# Fitting a nanobody to a plasmid stabilization system protein

The target, a plasmid stabilization system protein from Cyanobacteriota: MSYSVEFTLDATAEIEALTPTIQERILRKVRWLLDNFEQVNHQALSANLSGLFKLRVGDYRVIYSFVITEKRIIIHKVGHRSSIYS

The starting binder, a nanobody numbered sequentially rather than by an antibody scheme: EVQLVESGGGLVQPGGSLTLSCAASGSSFLLLNMAWYRQAPGKKRELVAGIDVLEFTKYMDSVKGRFTISRDNAKNSVYLQMNSLRAEDTAVYYCTASRIPTWRGGGFDYWGQGTLVTVSS

In silico complex, binder last:
């Protein structure tokens, strides 16, 4: 019915390295993404990287993909906007 | 390492209420999925209620509407409010935790020592 969320090992390690305040903001925004998934205008990471999207959380970014048939969202990376695209 | 300490168990009459508490220490509580399991004598352990890092909850059918799981991330704690208690709720209740799941999934790796709940007249 609603989408489920999975975190990759990389995303988990990246979130763990953040302060609790930032962790909470990221998790809250990911919850928002699930609750509103079908209404959100998903922002592609770039035109040449189809299937990857970004979610903004202040100065941080969450890179995700999804599998519509399985109703799954996959969180691939989490990081500060200044470094996450390196 | 995560350490989990349950409290709040005791003796209560049928129809009564109890609140179980679980304090977590060690690694980041915000990144732990939390759950309560229970085990009555001679029975298999069973999942009672779970709450994940996104605060989605689930309950076994027999406790829906009677039990409420919640988490307080500021206090590194998870709670189980148990209302309308019945004799069949008598069990040792265990707080459990797992780190946020990878896309492979996983089970609960950390277990408390348990707290006994007895429901009897």
């Amino acid at each position: 019915m609603s989408y489920s969320v999975e975190f990759t090992l990389d995303a988990t390690a990246e979130i763990e390295a953040l302060t609790p305040t930032i962790q909470e903001r990221i998790l809250r925004k990911v919850r928002w993404l699930l609750d509103n998934f079908e209404q959100v205008n998903h922002q592609a990471l770039s035109a040449n990287l189809s299937g990857l999207f970004k979610l903004r959380v202040g100065d941080y970014r969450v890179i995700y993909s999804f599998v519509i048939t399985e109703k799954r969202i996959i969180i691939h990376k989490v990081g500060h906007r200044s470094s996450i695209y390196s | 390492e995560v350490q989990l300490v349950e409290s709040g168990g005791g003796l209560v009459q049928p129809g009564g209420s109890l609140t179980l508490s679980c304090a977590a220490s060690g690694s980041s509580f915000l990144l732990l999925n939390m759950a309560w399991y229970r085990q009555a004598p001679g029975k298999k352990r069973e999942l009672v209620a779970g709450i994940d890092v996104l605060e989605f909850t689930k309950y076994m059918d027999s406790v829906k509407g009677r039990f409420t799981i919640s988490r307080d991330n500021a206090k590194n704690s998870v709670y189980l409010q148990m209302n309308s208690l019945r004799a069949e709720d008598t069990a040792v209740y265990y707080c459990t935790a797992s780190r946020i799941p990878t896309w492979r999934g996983g089970g609960f790796d950390y277990w408390g020592q348990g707290t006994l709940v007895t429901v009897s007249s």

The site spans helices and a strand. Target Val5, Phe7, Ile15, Leu27, Val30 and Leu34 offer hydrophobic surface, alongside polar Thr12 and Gln23 and charged Glu16, Glu24 and Arg31. The nanobody meets it with all three binding loops: Leu30 and Leu31 in CDR1, Val53, Leu54 and Phe56 in CDR2, and Arg99 and Ile100 in CDR3.

Every structure and outcome here is a computed view of the interface, not a laboratory measurement. Mutations are always in the binder, and each variant is compared with the baseline, the best design so far.

## 1. Positions 30, 99, 103 and 104

Is it bad news for binding to put tryptophan in place of Leu30, methionine in place of Arg99, lysine in place of Trp103 and histidine in place of Arg104?

Prediction: Yes, very bad news. In the baseline, Leu30 rests against target Pro20 and Glu24, and Arg99 forms a salt bridge with target Glu16. The variant cannot be placed reliably, and no single mutation can be blamed.

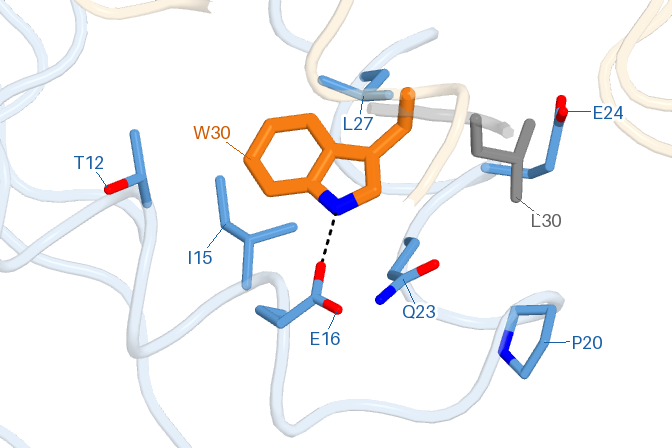
Tryptophan (orange) in place of Leu30 (gray), with target residues including Pro20, Gln23 and Glu24 in blue. Each close-up shows one of several predicted models, with close polar atoms joined by dashes; some don't hold up in repeat predictions, and the text doesn't count them.

## 2. Positions 28, 30, 56 and 102

Is binding worse or better with alanine in place of Ser28, phenylalanine in place of Leu30, tyrosine in place of Phe56 and aspartate in place of Thr102?

Prediction: Far worse. No dependable binding arrangement emerges. Two packing residues grow, Leu30 and Phe56, the latter originally against target Arg31 and Leu34. Crowding is possible, but the mutations cannot be separated.

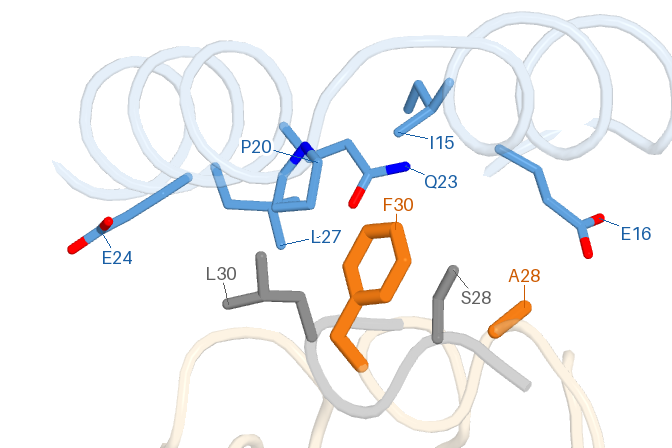
Phenylalanine in place of Leu30 and alanine in place of Ser28, with target Pro20, Gln23 and Glu24.

## 3. Position 100

Does histidine in place of Ile100 undermine what the baseline does well?

Prediction: Yes, severely. Isoleucine lies against target Phe7 and Thr12, whereas histidine leaves the whole binder's placement uncertain. A flat, polar ring probably suits this patch less than a branched hydrocarbon.

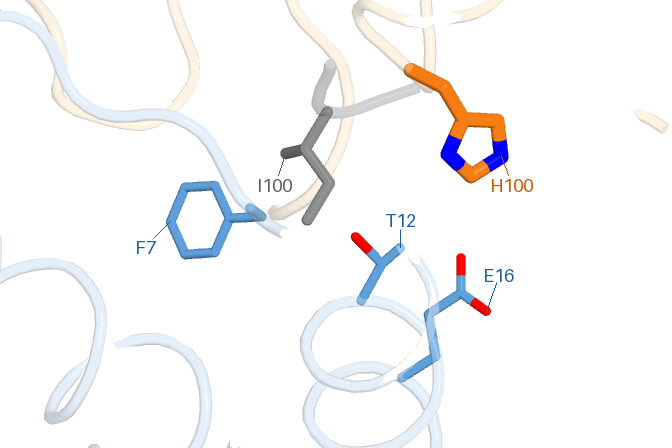
Histidine in place of Ile100, laid onto the baseline's pose, with target Phe7, Thr12 and Glu16.

## 4. Positions 54, 100, 101 and 102

Would a variant beat the baseline with glutamate in place of Leu54, serine in place of Ile100, phenylalanine in place of Pro101 and lysine in place of Thr102?

Prediction: Probably not; it falls far short. Leu54 ordinarily nestles among target Val5, Leu27, Val30 and Arg31, but this variant yields no convincing complex. Making both 54 and 100 polar is a plausible cause, though not an isolated one.

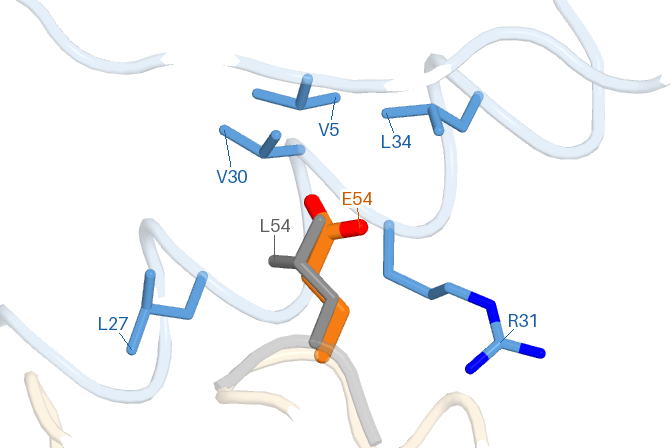
Glutamate in place of Leu54, laid onto the baseline's pose, with target Val5, Leu27, Val30 and Arg31.

## 5. Positions 53, 55, 56 and 102

Is complex formation favored or disfavored by leucine in place of Val53, glutamine in place of Glu55, tryptophan in place of Phe56 and histidine in place of Thr102?

Prediction: Strongly disfavored. The baseline sets Val53 against target Leu27 and Phe56 against target Arg31 and Leu34; the variant has no trustworthy placement. Enlarging both may overfill the interface, although the other mutations could contribute.

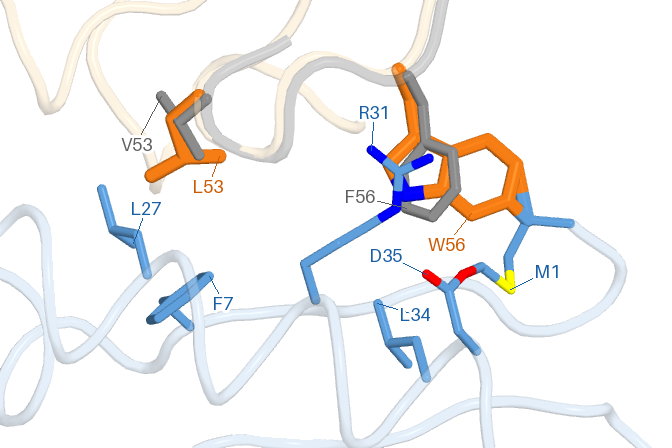
Tryptophan in place of Phe56 and leucine in place of Val53, with target Leu27, Arg31 and Leu34.

## 6. Position 100

Is valine in place of Ile100 bad news for binding?

Prediction: Yes, it is bad news. Steady contact with target Phe7 and Thr12 disappears, and binder Val53 leaves target Leu27. Valine is hydrophobic too, but one carbon smaller, which suggests that reach matters here.

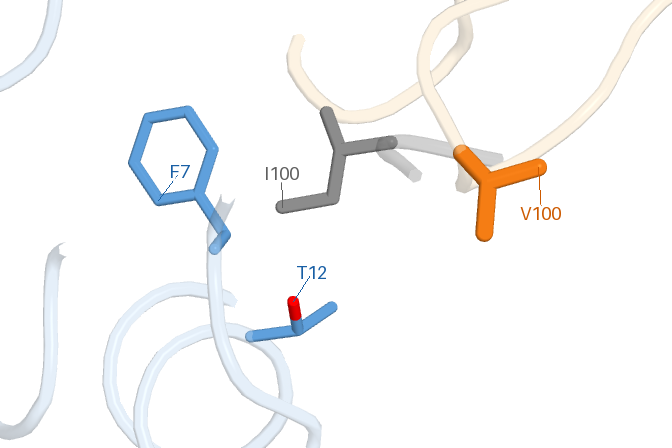
Valine in place of Ile100, with target Phe7 and Thr12.

## 7. Position 54

Is binding worse or better with tryptophan in place of Leu54?

Prediction: Neither; about the same. Tryptophan retains target Val5, Leu27 and Val30 and the backbone hydrogen bond to target Arg31. It trades packing against that arginine for target Phe7 and Leu34. The patch seems to accept bulk without rewarding it, and leucine stays.

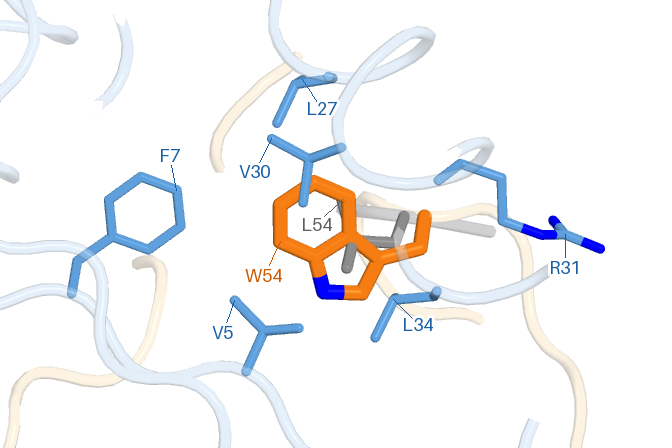
Tryptophan in place of Leu54, with target Val5, Phe7, Leu27, Val30 and Leu34.

## 8. Position 101

Does asparagine in place of Pro101 undermine the baseline's strengths?

Prediction: No, it builds on them. Proline only grazes target Phe7, while asparagine settles against target Thr12. Binder Arg104 also gains a hydrogen bond to target Ser4 and packing against target Glu6. Removing proline's backbone constraint may let CDR3 fit more closely. Asn101 joins the baseline.

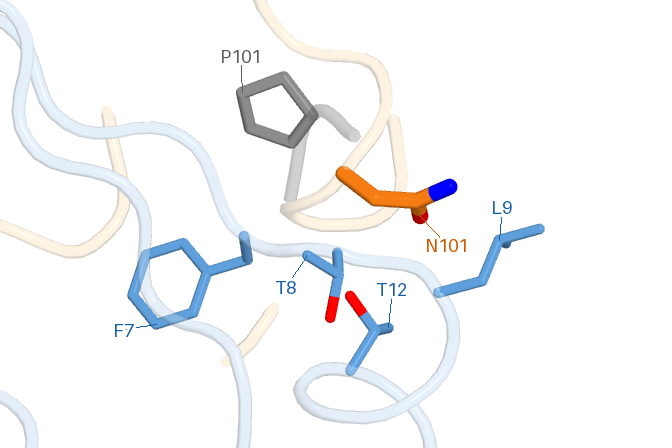
Asparagine in place of Pro101, with target Phe7, Leu9 and Thr12.

## 9. Position 31

If built, would a variant with phenylalanine in place of Leu31 outdo the baseline?

Prediction: Probably not; it fares far worse. Leucine touches target Ile15, Glu16 and Gln23. The ring keeps the first two and reaches target Phe7 and Thr12, but the binder shifts. Despite new CDR2 contacts, it loses the Arg99 salt bridge and packing by Leu30 on target Pro20 and Val53 on target Leu27. The ring apparently fits at its neighbors' expense.

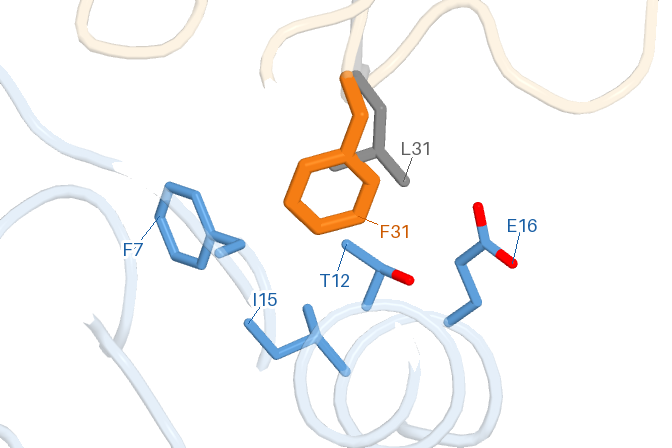
Phenylalanine in place of Leu31, with the old binder laid onto the new pose beside target Phe7, Thr12, Ile15 and Glu16.

## 10. Position 54

Does tyrosine in place of Leu54 favor or disfavor the complex?

Prediction: Neither; formation is essentially unaffected. Tyrosine keeps leucine's contacts and adds target Leu34, with some packing gained and lost elsewhere. Again an aromatic ring seems merely to match leucine, which stays.

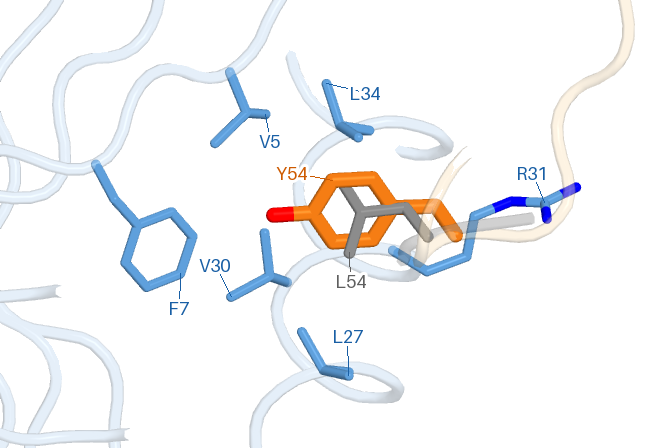
Tyrosine in place of Leu54, with target Val5, Leu27, Val30, Arg31 and Leu34.

## 11. Position 54

Does glycine in place of Leu54 spell bad news for binding?

Prediction: Yes, it does. Without a side chain, the position loses target Leu27 and Val30 and only brushes target Val5, Arg31 and Leu34. Neighbors find new contacts, including a hydrogen bond from binder Asp52 to the backbone of target Val5, but these apparently cannot replace the hydrophobic packing.

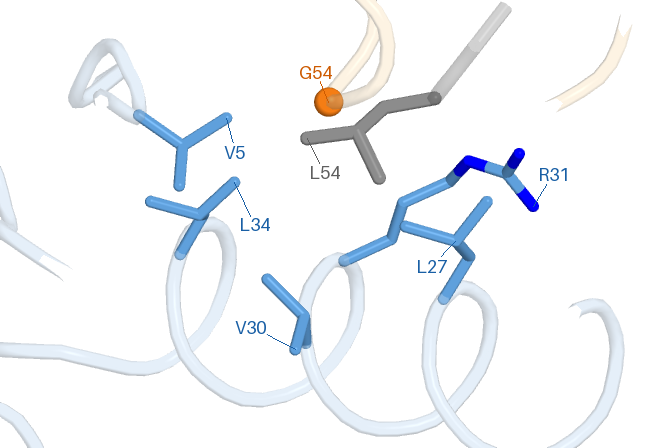
Glycine in place of Leu54, with target Val5, Leu27, Val30 and Arg31.

## 12. Position 54

Is binding worse or better with glutamine in place of Leu54?

Prediction: Worse. Glutamine hydrogen-bonds to the backbone of target Leu27 and Arg31, but gives up leucine's packing against target Val5, Leu27 and Val30. An amide must shed water to make such bonds, so they are probably a poor exchange for covering a greasy surface.

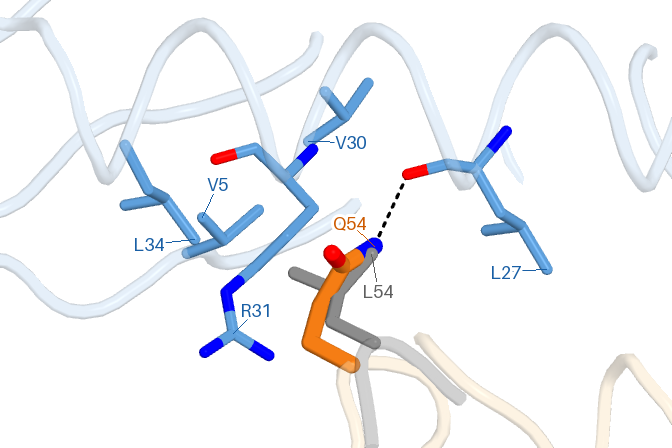
Glutamine in place of Leu54, with target Val5, Leu27, Val30 and Arg31.

## 13. Position 99

Does tyrosine in place of Arg99 undermine the baseline's hold on the target?

Prediction: Yes, it undermines it. The salt bridge with target Glu16 becomes a hydrogen bond from a neutral side chain. Since tyrosine still reaches the same partner, arginine's positive charge is likely what is missed.

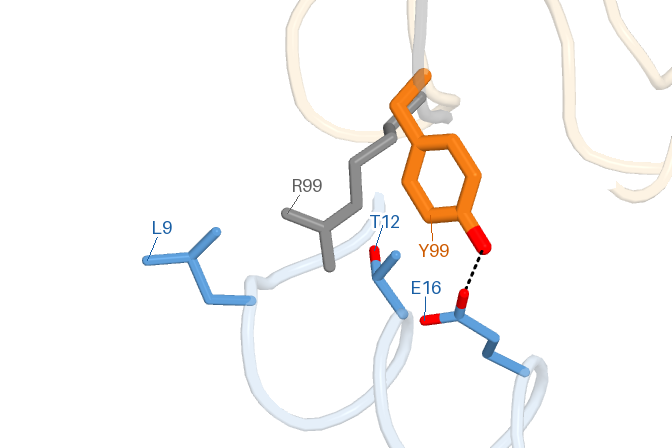
Tyrosine in place of Arg99, with target Leu9, Thr12 and Glu16.

## 14. Position 31

Would a binder with asparagine in place of Leu31 beat the baseline?

Prediction: Probably not; it trails by a wide margin. Leucine's packing against target Ile15, Glu16 and Gln23 gives way to an uncertain placement. Asparagine is similar in size but polar. Together with the phenylalanine result, this suggests that both shape and hydrophobicity count.

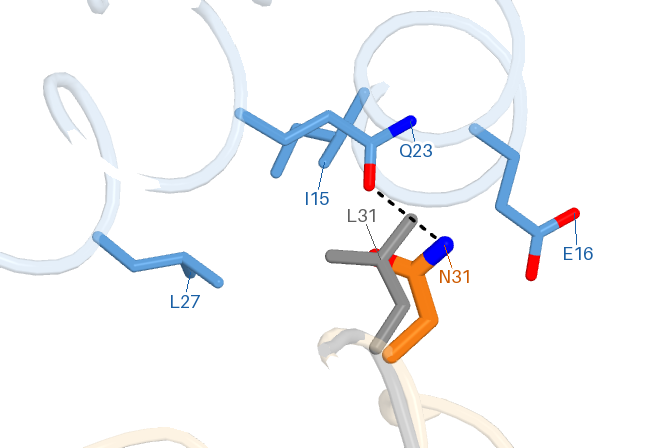
Asparagine in place of Leu31, with target Ile15, Glu16, Gln23 and Leu27.

## 15. Position 104

Is complex formation favored or disfavored by histidine in place of Arg104?

Prediction: Neither; little changes. Arginine's hydrogen bond to target Ser4 and its salt bridge and packing with target Glu6 are exchanged for a hydrogen bond to the backbone of target Val5. This salt bridge appears dispensable, though the baseline keeps arginine.

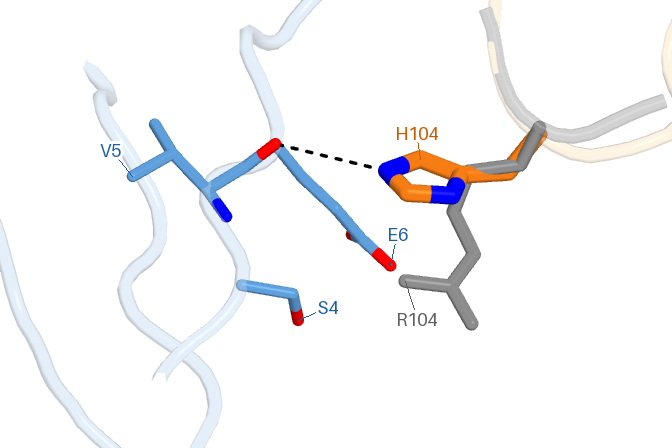
Histidine in place of Arg104, with target Ser4, Val5 and Glu6.

## 16. Position 56

Is valine in place of Phe56 bad news for the binder?

Prediction: No, it is good news. Phenylalanine leans on target Arg31 and Leu34, which valine hardly reaches. Binder Leu30 also loses target Pro20, and binder Arg104 its bond to target Ser4. These contacts do not explain the gain. Val56 is carried forward with Asn101.

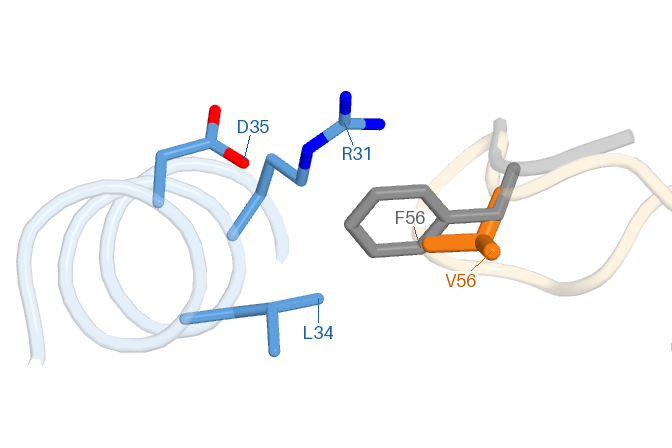
Valine in place of Phe56, with target Arg31, Leu34 and Asp35.

## 17. Position 100

Is binding worse or better with glutamine in place of Ile100?

Prediction: Much worse. Glutamine leaves target Phe7 and Thr12 for target Leu9. Binder Leu30 and Leu31 lose target Gln23, and binder Val53 swaps target Leu27 for Phe7. As with histidine, a polar group seems poorly suited here.

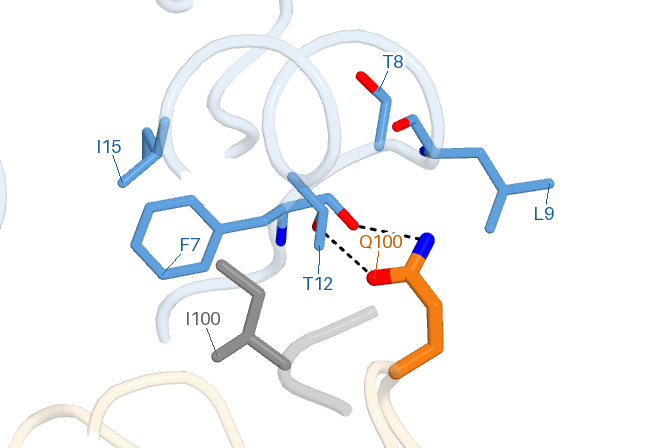
Glutamine in place of Ile100, with target Phe7, Leu9 and Thr12.

## 18. Position 55

Does glycine in place of Glu55 undermine what the baseline achieves?

Prediction: No, it keeps pace. Glutamate only skims target Arg31; glycine makes a backbone hydrogen bond to it, and binder Val56 now rests against it. The acidic side chain seems to contribute little. The baseline is unchanged.

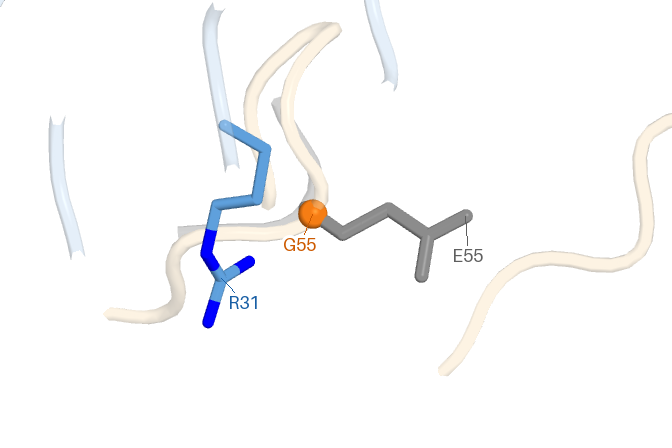
Glycine in place of Glu55, with target Arg31.

## 19. Positions 55, 100, 103 and 104

Would a variant beat the baseline with glycine in place of Glu55, leucine in place of Ile100, lysine in place of Trp103 and proline in place of Arg104?

Prediction: Most likely, yes. Leu100 keeps target Phe7 and Thr12 and adds target Ile15. Binder Asn101 gains packing against target Leu9 and a backbone hydrogen bond to target Thr12. Positions 55, 103 and 104 make little or no contact before or after. Leucine's fit is a tempting explanation, but changes in loop shape could also matter, so credit belongs to the set. All four mutations are kept.

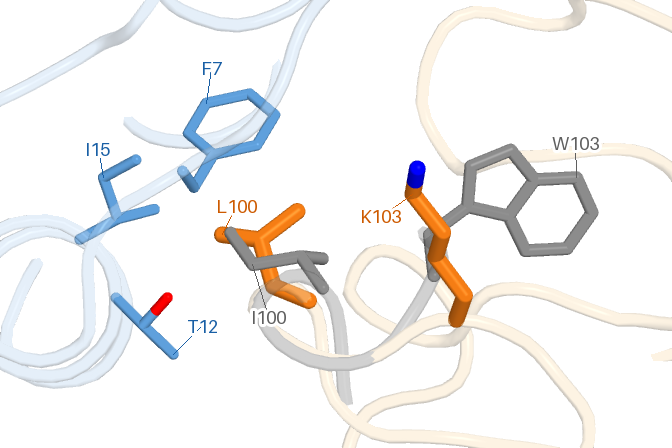
Leucine in place of Ile100 and lysine in place of Trp103, with target Phe7, Thr12 and Ile15.

## What this target wants from a binder

Variant 19 is the best design overall, predicted to bind far better than the start, with a confidently modelled interface. It differs from the start by Gly55, Val56, Leu100, Asn101, Lys103 and Pro104.

Its sequence: EVQLVESGGGLVQPGGSLTLSCAASGSSFLLLNMAWYRQAPGKKRELVAGIDVLGVTKYMDSVKGRFTISRDNAKNSVYLQMNSLRAEDTAVYYCTASRLNTKPGGGFDYWGQGTLVTVSS

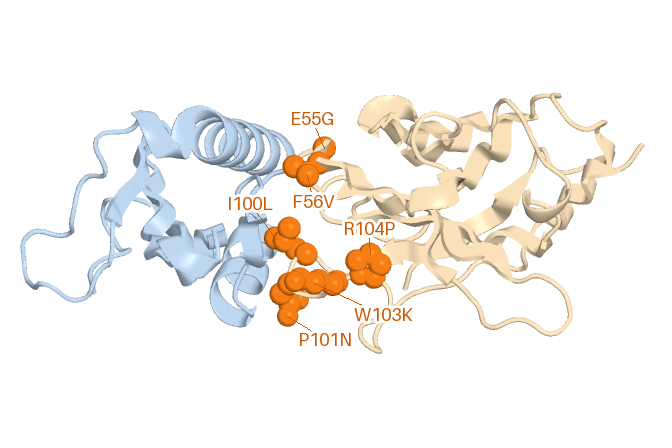
The final complex, with the target pale blue, the binder pale orange and side chains that differ from the start as orange spheres.

The predictions favor a hydrophobic core built from binder positions 31, 54 and 100. Position 31 prefers leucine, against target Ile15, Glu16 and Gln23. Position 54 needs a substantial nonpolar surface over target Val5, Leu27 and Val30, with leucine, tyrosine and tryptophan about equal. Position 100 suits isoleucine or, as tried in combination, leucine against target Phe7 and Thr12. Binder Leu30 and Val53 complete the packing around target Leu27, though neither is tested alone.

Around that core, the predictions favor arginine at 99, paired with target Glu16, asparagine over proline at 101, beside target Leu9 and Thr12, and valine over phenylalanine at 56. Binder positions 55 and 104 tolerate the single replacements tried.

They argue against polar side chains at 31, 54 or 100, shrinking 54 or 100, a bulky ring at 31, and losing the charge at 99. Extra contacts alone are a poor guide to predicted binding, especially when they displace the core packing.